# Fitting an antibody to the mixed surface of a YopX domain protein

Charged and oily side chains lie close together at this site on a YopX protein domain-containing protein. That poses a chemical problem for an antibody: covering nonpolar surface is generally favorable, but taking water away from a charge is costly unless the binder supplies a partner for it.

Target sequence: MCQIGDIIVVYRYKDGNKTLPTHSFVVLDDNNGQIQGIDFDFVGLVMSSFKDEEQKKRKLSYPGNFPITPDDQEIYDGDNGESGYIKAEQFYYFNKEKIPYKVIGKLDVEIFNLLIDFIQKLVSDGVIFRQITENL

Starting antibody Fv: VH: QVQLVQSGAEVKKPGASVKVSCKAFGYIFTKYYIHWVRQAPGQGLEWVGWISMKYDKTNYAQKFQGRVTMTRDTSISTAYMELSRLRSDDTAVYYCARSMNPMIGSDIWGQGTMVTVSS VL: DIQMTQSPSSVSASVGDRVTIACRASESVAYMLNWYQQRPGKAPQLLIYALSMLQSGVPSRFSGSGSGTDFTLTINSLQPEDFATYYCQQTISDTSTFGGGTKLEIK

A model of the two together, with the target as the first chain:
């Protein structure tokens, strides 16, 4: 069972009409609830690595991408990977009975708190968030 | 109380080396990067480099490559910056500062260490 | 290295005034721009990170704006404690750089 701040691997997931392969997510909210009348168990934000410096500049030009480094996380059975970003304006709603996932680590609590502040600023700036419900 | 406390002022001759220390209090030292930033008298801020406390990985400004070495001792929560082959234009206050990652700003700064290089 | 140019180098203003300070990058730094305040004889203090995010404890009269290469720090309704030198910093590159500073003086 995942908790707020956990880093999980989701092995297959949907976004619109696409089925996407394995990606890491940070768990933003582990309280179950309803969205559009459909039950969900937790909310995740997708994580990605920077390929190179040119991609880093391009990806960070999007206002909803929150930067992270290997020091910002602890991966239990491996190294902490490479620098990357979290797509903070794209909320993935998951049902734990329908989506295979594994907890692999945790985001540093102080970085998680900065992420929450960042998300709150995006909301106050009127950024339109995507709600991805295709995995429910 | 979260703070960074630096070693005292130093007077050096040209050609010598200096090693400044920066001791951390009140937080988990290995969770943060330490930056070194200098300020010559009456001048602006100049970034020297950073060191990852967790991985002991460093990144230096091109200007200081080959003359600066940043290290840390996690057992005493202390970062160090050593600058070699000193010259008079290295006279500055040297600050240490922490950040959660190098892409986010530095939220806590040491009090500064004056390094004077004079013949 | 990405060159950061601040203007003006100094500005005189009165308590209650609105002041803007400009920072220009030699190439795009996206939103990876920080602002620091430095009072005489003190270490710098973080005001704003990631273009427009207020650091904890910083008054709401401070704001950051801009995009890509052109950035502005705005101080609304200046207070006596705001007379200081202000620096911008880019953090998009592996080699970070600061602007030259802007000194805000009491008129």
């Amino acid at each position: 069972m995942c908790q707020i701040g956990d880093i999980i691997v989701v092995y297959r997931y949907k976004d619109g009409n696409k089925t996407l392969p394995t990606h890491s997510f940070v768990v933003l909210d582990d309280n179950n609830g309803q969205i559009q009348g459909i039950d969900f168990d937790f909310v995740g934000l997708v994580m990605s690595s920077f390929k190179d410096e040119e991609q880093k500049k391009r990806k960070l030009s999007y206002p909803g991408n929150f930067p992270i480094t290997p020091d910002d996380q602890e991966i239990y059975d491996g190294d902490n990977g490479e620098s990357g970003y979290i797509k903070a304006e794209q909320f993935y709603y998951f049902n734990k009975e329908k989506i295979p996932y594994k907890v692999i680590g945790k985001l540093d609590v102080e970085i998680f708190n900065l992420l929450i502040d960042f998300i709150q600023k995006l909301v106050s700036d009127g950024v339109i968030f995507r709600q991805i419900t295709e995995n429910l | 109380q979260v703070q960074l406390v630096q070693s005292g002022a130093e007077v050096k001759k040209p050609g010598a080396s200096v090693k400044v220390s920066c001791k951390a209090f009140g937080y988990i030292f290995t969770k943060y990067y330490i930056h070194w930033v200098r300020q010559a008298p009456g001048q602006g801020l100049e970034w020297v480099g950073w060191i990852s406390m967790k991985y002991d990985k460093t990144n230096y400004a091109q200007k200081f490559q080959g003359r600066v070495t940043m290290t840390r001792d996690t057992s005493i929560s202390t970062a160090y910056m050593e600058l070699s082959r000193l010259r008079s234009d290295d006279t500055a206050v040297y600050y240490c500062a922490r950040s959660m990652n190098p892409m986010i700003g530095s939220d806590i700064w040491g009090q500064g260490t004056m390094v004077t290089v004079s013949s | 290295d990405i060159q950061m140019t601040q203007s003006p180098s100094s500005v005189s203003a009165s308590v209650g005034d609105r002041v803007t300070i400009a920072c220009r990058a030699s190439e795009s730094v996206a939103y990876m721009l920080n602002w620091y305040q430095q009072r005489p004889g003190k270490a710098p203090q973080l005001l704003i990170y990631a273009l427009s995010m207020l650091q904890s404890g910083v008054p709401s009269r401070f704001s950051g704006s801009g995009s890509g290469t052109d950035f502005t720090l705005t101080i609304n309704s200046l207070q006596p404690e705001d007379f200081a030198t202000y620096y911008c910093q880019q953090t998009i590159s592996d080699t970070s750089t600061f602007g030259g500073g802007t000194k805000l003086e009491i008129k």

All structures and outcomes here are computational predictions, with no experimental test behind them. Binder residues carry H: for the heavy chain or L: for the light chain, and target residues have no prefix. Numbering is sequential along each chain. Each design is made from the running best and compared with it.

## The binding loops of both chains

The first design, H:N101→I, gives a predicted loss. It replaces a polar amide in CDR-H3 with a branched hydrocarbon. Neither this design nor the start can be placed reliably on the target, so no contact explains the result.

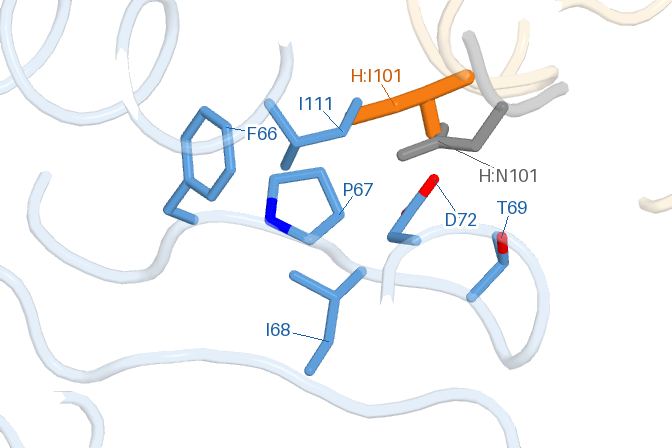
H:N101→I near target P67, D72 and I111, with the old side chain gray, the new one orange and target residues blue. These views use one predicted model apiece and draw its polar contacts as dashes; some don't hold up in repeat predictions, and the text doesn't count them.

H:S52→N + H:M103→D comes out as a predicted loss. The pair enlarges a small polar residue in CDR-H2 and puts an acid in place of a nonpolar CDR-H3 side chain. The binding geometry stays uncertain, and the two effects cannot be separated.

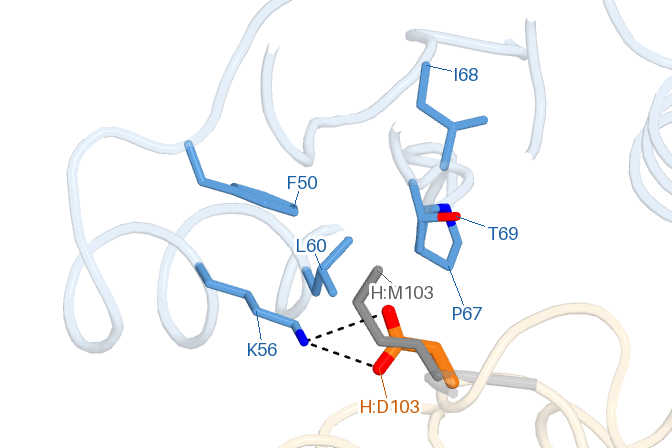
H:M103→D with target F50, K56, L60 and P67.

With H:N101→R + L:M32→L, the prediction is a loss. CDR-H3 acquires a long cation and CDR-L1 a branched, less flexible hydrophobe, but the complex remains too poorly defined to interpret.

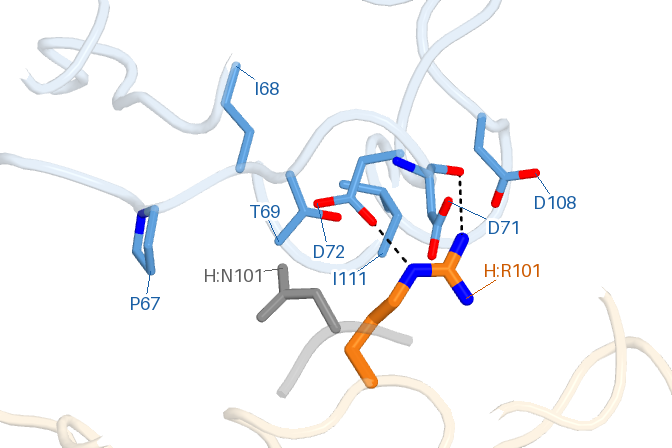
H:N101→R beside target D71, D72 and D108.

H:K31→Y + L:I92→W also brings a predicted loss. Aromatic rings can bury considerable surface, yet adding them to CDR-H1 and CDR-L3 produces no dependable fit.

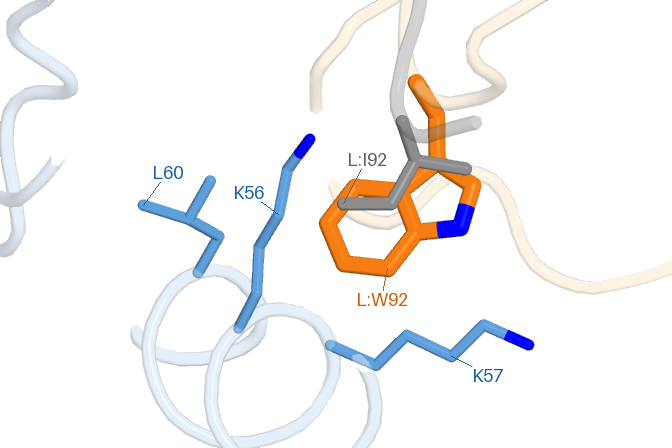
L:I92→W alongside target K56, K57 and L60.

For L:M53→I, a loss is predicted. This CDR-L2 edit keeps the side chain nonpolar while moving its bulk toward the backbone. There are no trustworthy contacts to explain why that matters, and the start remains the running best.

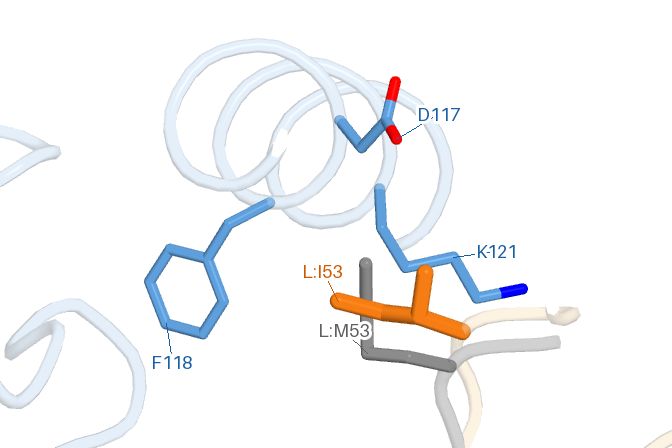
L:M53→I near target D117, F118 and K121.

## The heavy chain and the target's acidic residues

H:Y33→R yields a large predicted gain and becomes the running best. The antibody now takes a well-defined position, with the new CDR-H1 arginine just grazing T69. So faint a contact cannot explain the size of the gain. One plausible contribution is that a positive charge suits the neighborhood of D71 better than a neutral ring does.

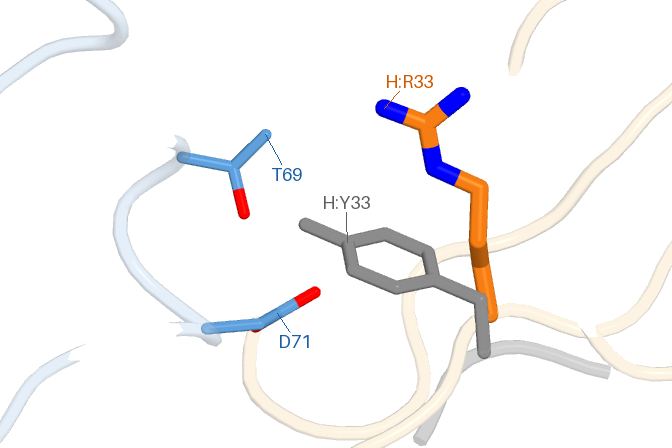
H:Y33→R with target T69 and D71.

H:D107→I gives a predicted gain and is carried forward. Neither side chain at this CDR-H3 position touches the target consistently. Elsewhere, H:K54 stops resting against D71, and H:M100 against E110, so the contacts do not account for the improvement. Removing a negative charge may ease the approach to an acidic surface, or isoleucine may favor a useful loop shape.

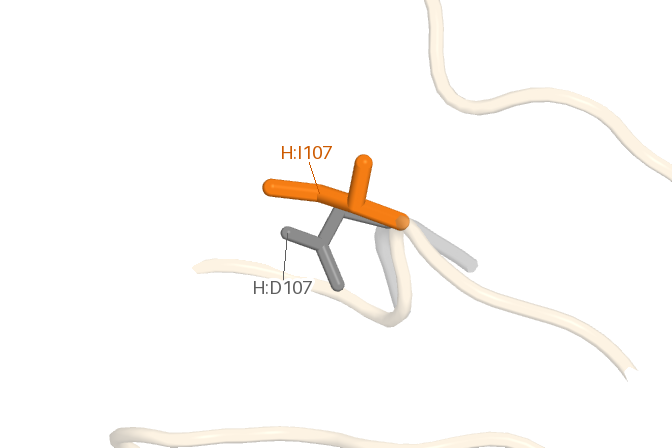
H:D107→I, with no target residue close enough to be drawn.

A large predicted loss follows H:N101→M + L:D94→V. In the running best, H:N101 hydrogen-bonds to D72 and the backbone of P67 and lies against L114. In CDR-L3, L:D94 forms a salt bridge with K56, although it also sits near the like charge of E53. With both residues made nonpolar, the antibody has no reliable placement. The removal of polar anchors is a likely cause, but each edit's share is unknown.

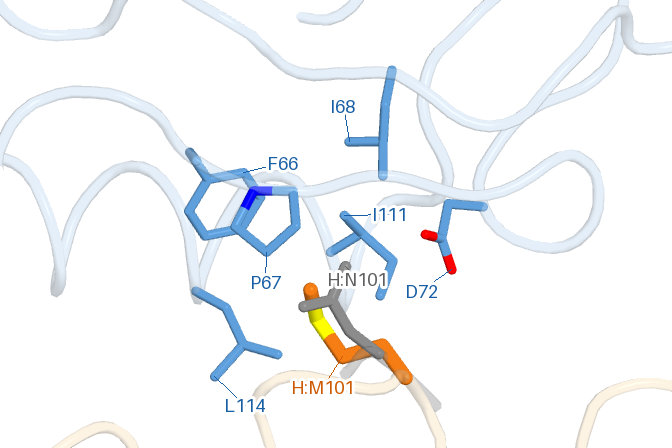
H:N101→M among target F66, P67, D72 and L114.

H:K31→S + H:N101→R likewise produces a large predicted loss. Beforehand, H:K31 leans on D108 and H:N101 makes its two hydrogen bonds; afterward, the whole binding geometry is uncertain. Serine may be too short to reach D108, and arginine too long for the space asparagine occupies. Nearby acids do not guarantee that a cation will fit.

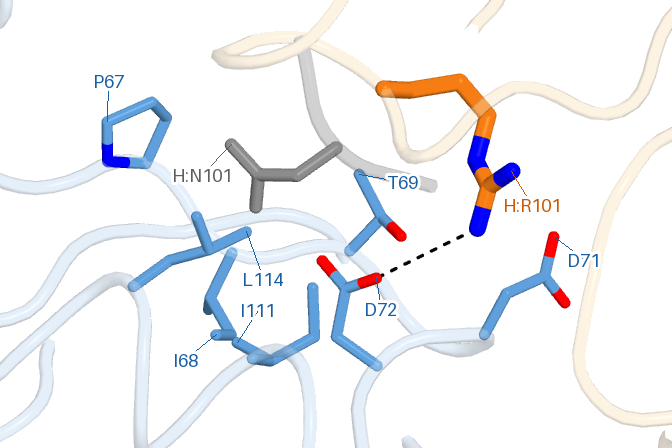
H:N101→R near target P67, D71, D72 and L114.

H:Y32→K + H:G105→T results in a predicted gain, and both edits join the running best. H:Y32 offers a hydrogen bond to E110, whereas H:K32 forms salt bridges with both D108 and E110. Like the glycine it replaces, H:T105 makes no lasting target contact. Packing also appears between H:R33 and T69, H:M100 and E110, and H:P102 and P67, while H:N101 gives up its bond to D72. Charge pairing is an appealing explanation, though threonine could contribute by restricting the motion of CDR-H3.

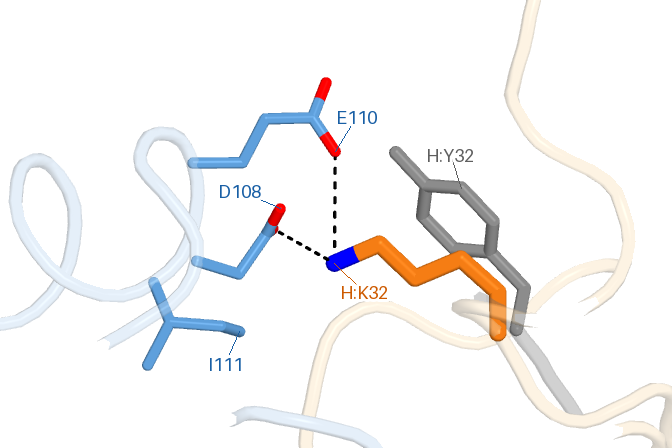
H:Y32→K beside target D108, E110 and I111.

H:K31→Q leaves the prediction about level. In the running best, H:K31 now forms a salt bridge with D108, while glutamine only brushes D71 and D108. That bridge appears dispensable, perhaps because H:K32 already pairs with the same acid. The lysine is retained.

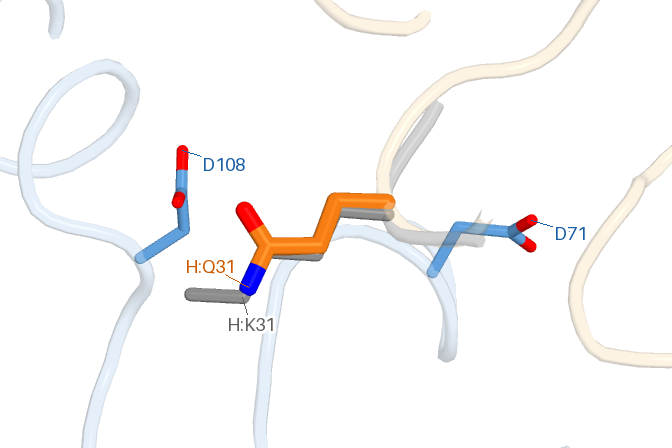
H:K31→Q with target D71 and D108.

Made alone, H:N101→M registers a predicted loss. Methionine keeps the contact with L114 and adds one with F66, but the hydrogen bond to the P67 backbone disappears, as does the packing of H:M103 against L114. The added nonpolar contact apparently cannot repay those costs. A need for a compact hydrogen-bonding side chain would also fit the earlier designs with isoleucine or arginine here.

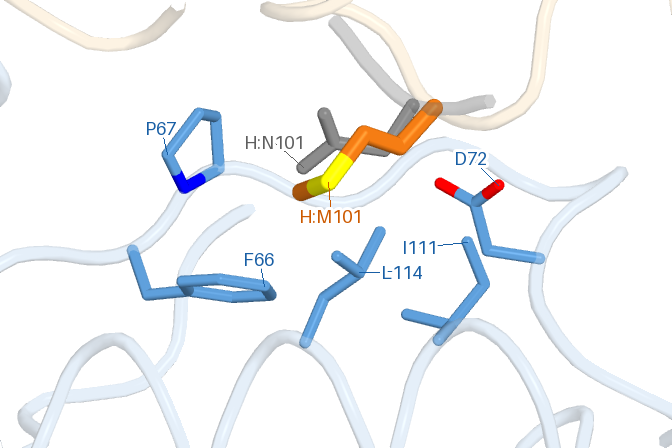
H:N101→M alongside target F66, P67, I111 and L114.

## The light-chain side of the interface

L:D94→E makes no appreciable predicted difference, so the running best stands. Either acid forms a salt bridge with K56 and uses its backbone to hydrogen-bond to E53, whose negative charge remains close. The extra methylene seems to preserve both the attraction and the repulsion.

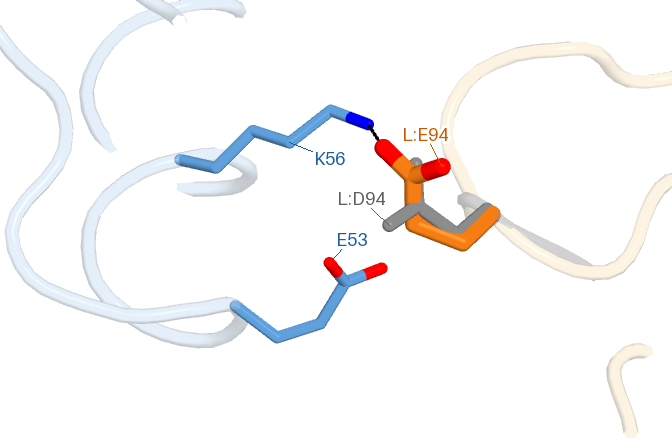
L:D94→E near target E53 and K56.

After L:I92→L, the prediction is essentially unchanged, and isoleucine stays. Both isomers rest against K57 and L60 and hydrogen-bond through their backbone to K56. Lysine's hydrocarbon stem can serve as a packing surface, and this patch seems indifferent to where the binder's side chain branches.

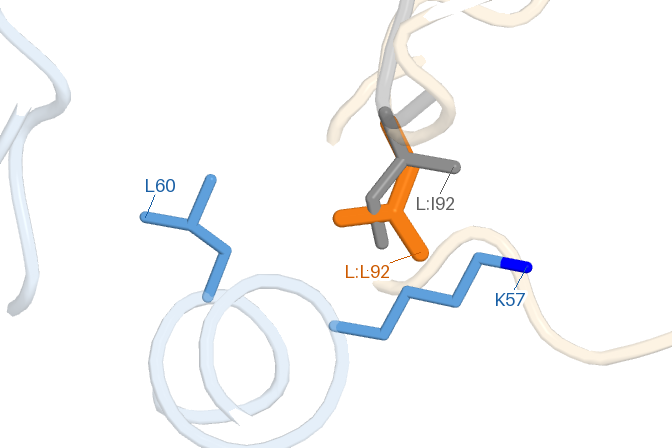
L:I92→L beside target K57 and L60.

L:Y31→P leads to a predicted loss. The CDR-L1 tyrosine lies against P63 and F118 and hydrogen-bonds to the backbone of N65. Proline touches S61 instead, and neighboring L:M32 picks up a contact with L60. These probably make poor substitutes for a ring that combines reach, broad packing and a polar tip. Proline may also constrain the loop unfavorably.

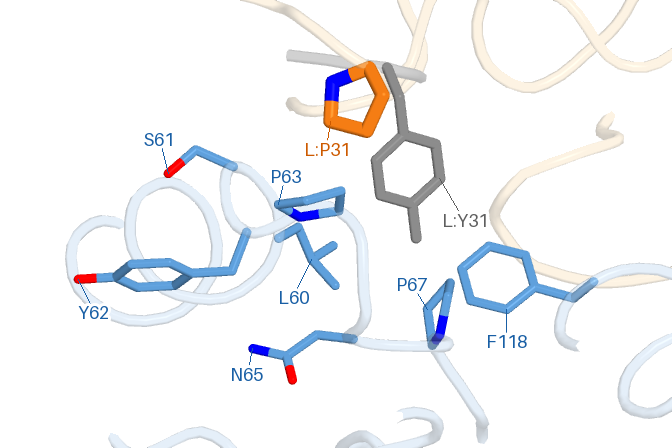
L:Y31→P among target S61, P63, N65 and F118.

## CDR-H1 and CDR-L3

H:R33→N shows a predicted loss. In the running best, arginine lies along T69 and forms a salt bridge with D71; asparagine manages only a hydrogen bond to D71. H:K32 also loses its bridge to D108, H:K54 loses its bond to the Q73 backbone, and H:M100 trades I111 for L114. Since both tyrosine and asparagine fare worse here, length combined with positive charge likely helps seat the surrounding loops.

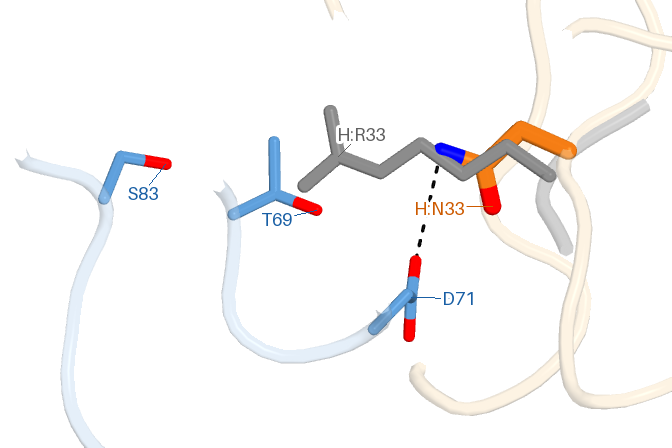
H:R33→N with target T69, D71 and S83.

For H:K32→M + L:I92→Q, the outcome is a predicted loss. Methionine approximates lysine's shape without its charge, and it forfeits the bridges to D108 and E110 while finding no stable contact. Glutamine bonds to the K57 backbone, replacing isoleucine's packing and its backbone bond to K56. H:M100 also leaves I111. Either edit could be responsible, and neither is kept.

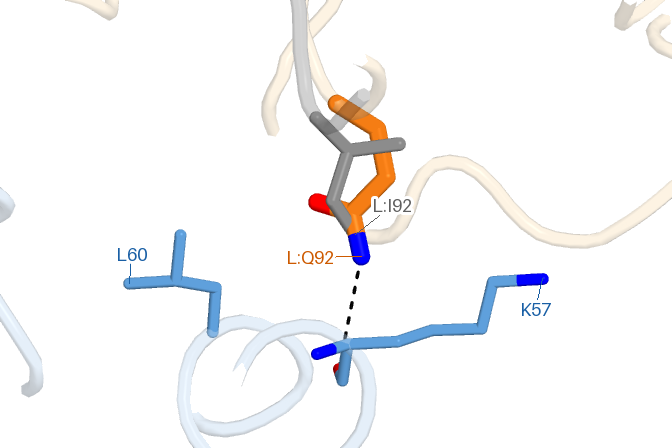
L:I92→Q near target K57 and L60.

## The whole interface

The overall best design carries H:Y32→K + H:Y33→R + H:G105→T + H:D107→I. It shows a large predicted gain over the start and has a confidently modelled interface.

Final antibody Fv: VH: QVQLVQSGAEVKKPGASVKVSCKAFGYIFTKKRIHWVRQAPGQGLEWVGWISMKYDKTNYAQKFQGRVTMTRDTSISTAYMELSRLRSDDTAVYYCARSMNPMITSIIWGQGTMVTVSS VL: DIQMTQSPSSVSASVGDRVTIACRASESVAYMLNWYQQRPGKAPQLLIYALSMLQSGVPSRFSGSGSGTDFTLTINSLQPEDFATYYCQQTISDTSTFGGGTKLEIK

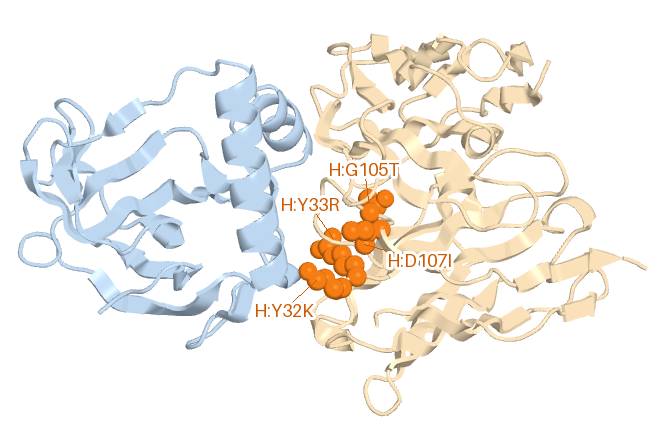
The final complex, with the target pale blue, the binder pale orange and side chains that differ from the start as orange spheres.

The predictions favor long, positive side chains where CDR-H1 meets the target's acids. Arginine at H:33, facing D71, has the clearest support. Lysine at H:32 pairs with D108 and E110, though its evidence comes only from paired edits, and H:31 can do without its charge. In CDR-H3, the predictions prefer asparagine at H:101 to bond with the P67 backbone, next to the nonpolar H:P102, H:M103 and H:I104, which together cover P67, L114 and their neighbors. Away from direct contact, isoleucine is favored over aspartate at H:107.

On the light chain, the favored arrangement has tyrosine at L:31 against P63 and F118, isoleucine or leucine at L:92 against K57 and L60, and either acid at L:94 opposite K56. The predictions argue against neutral replacements at H:33, proline at L:31, and hydrophobic or long cationic side chains at H:101.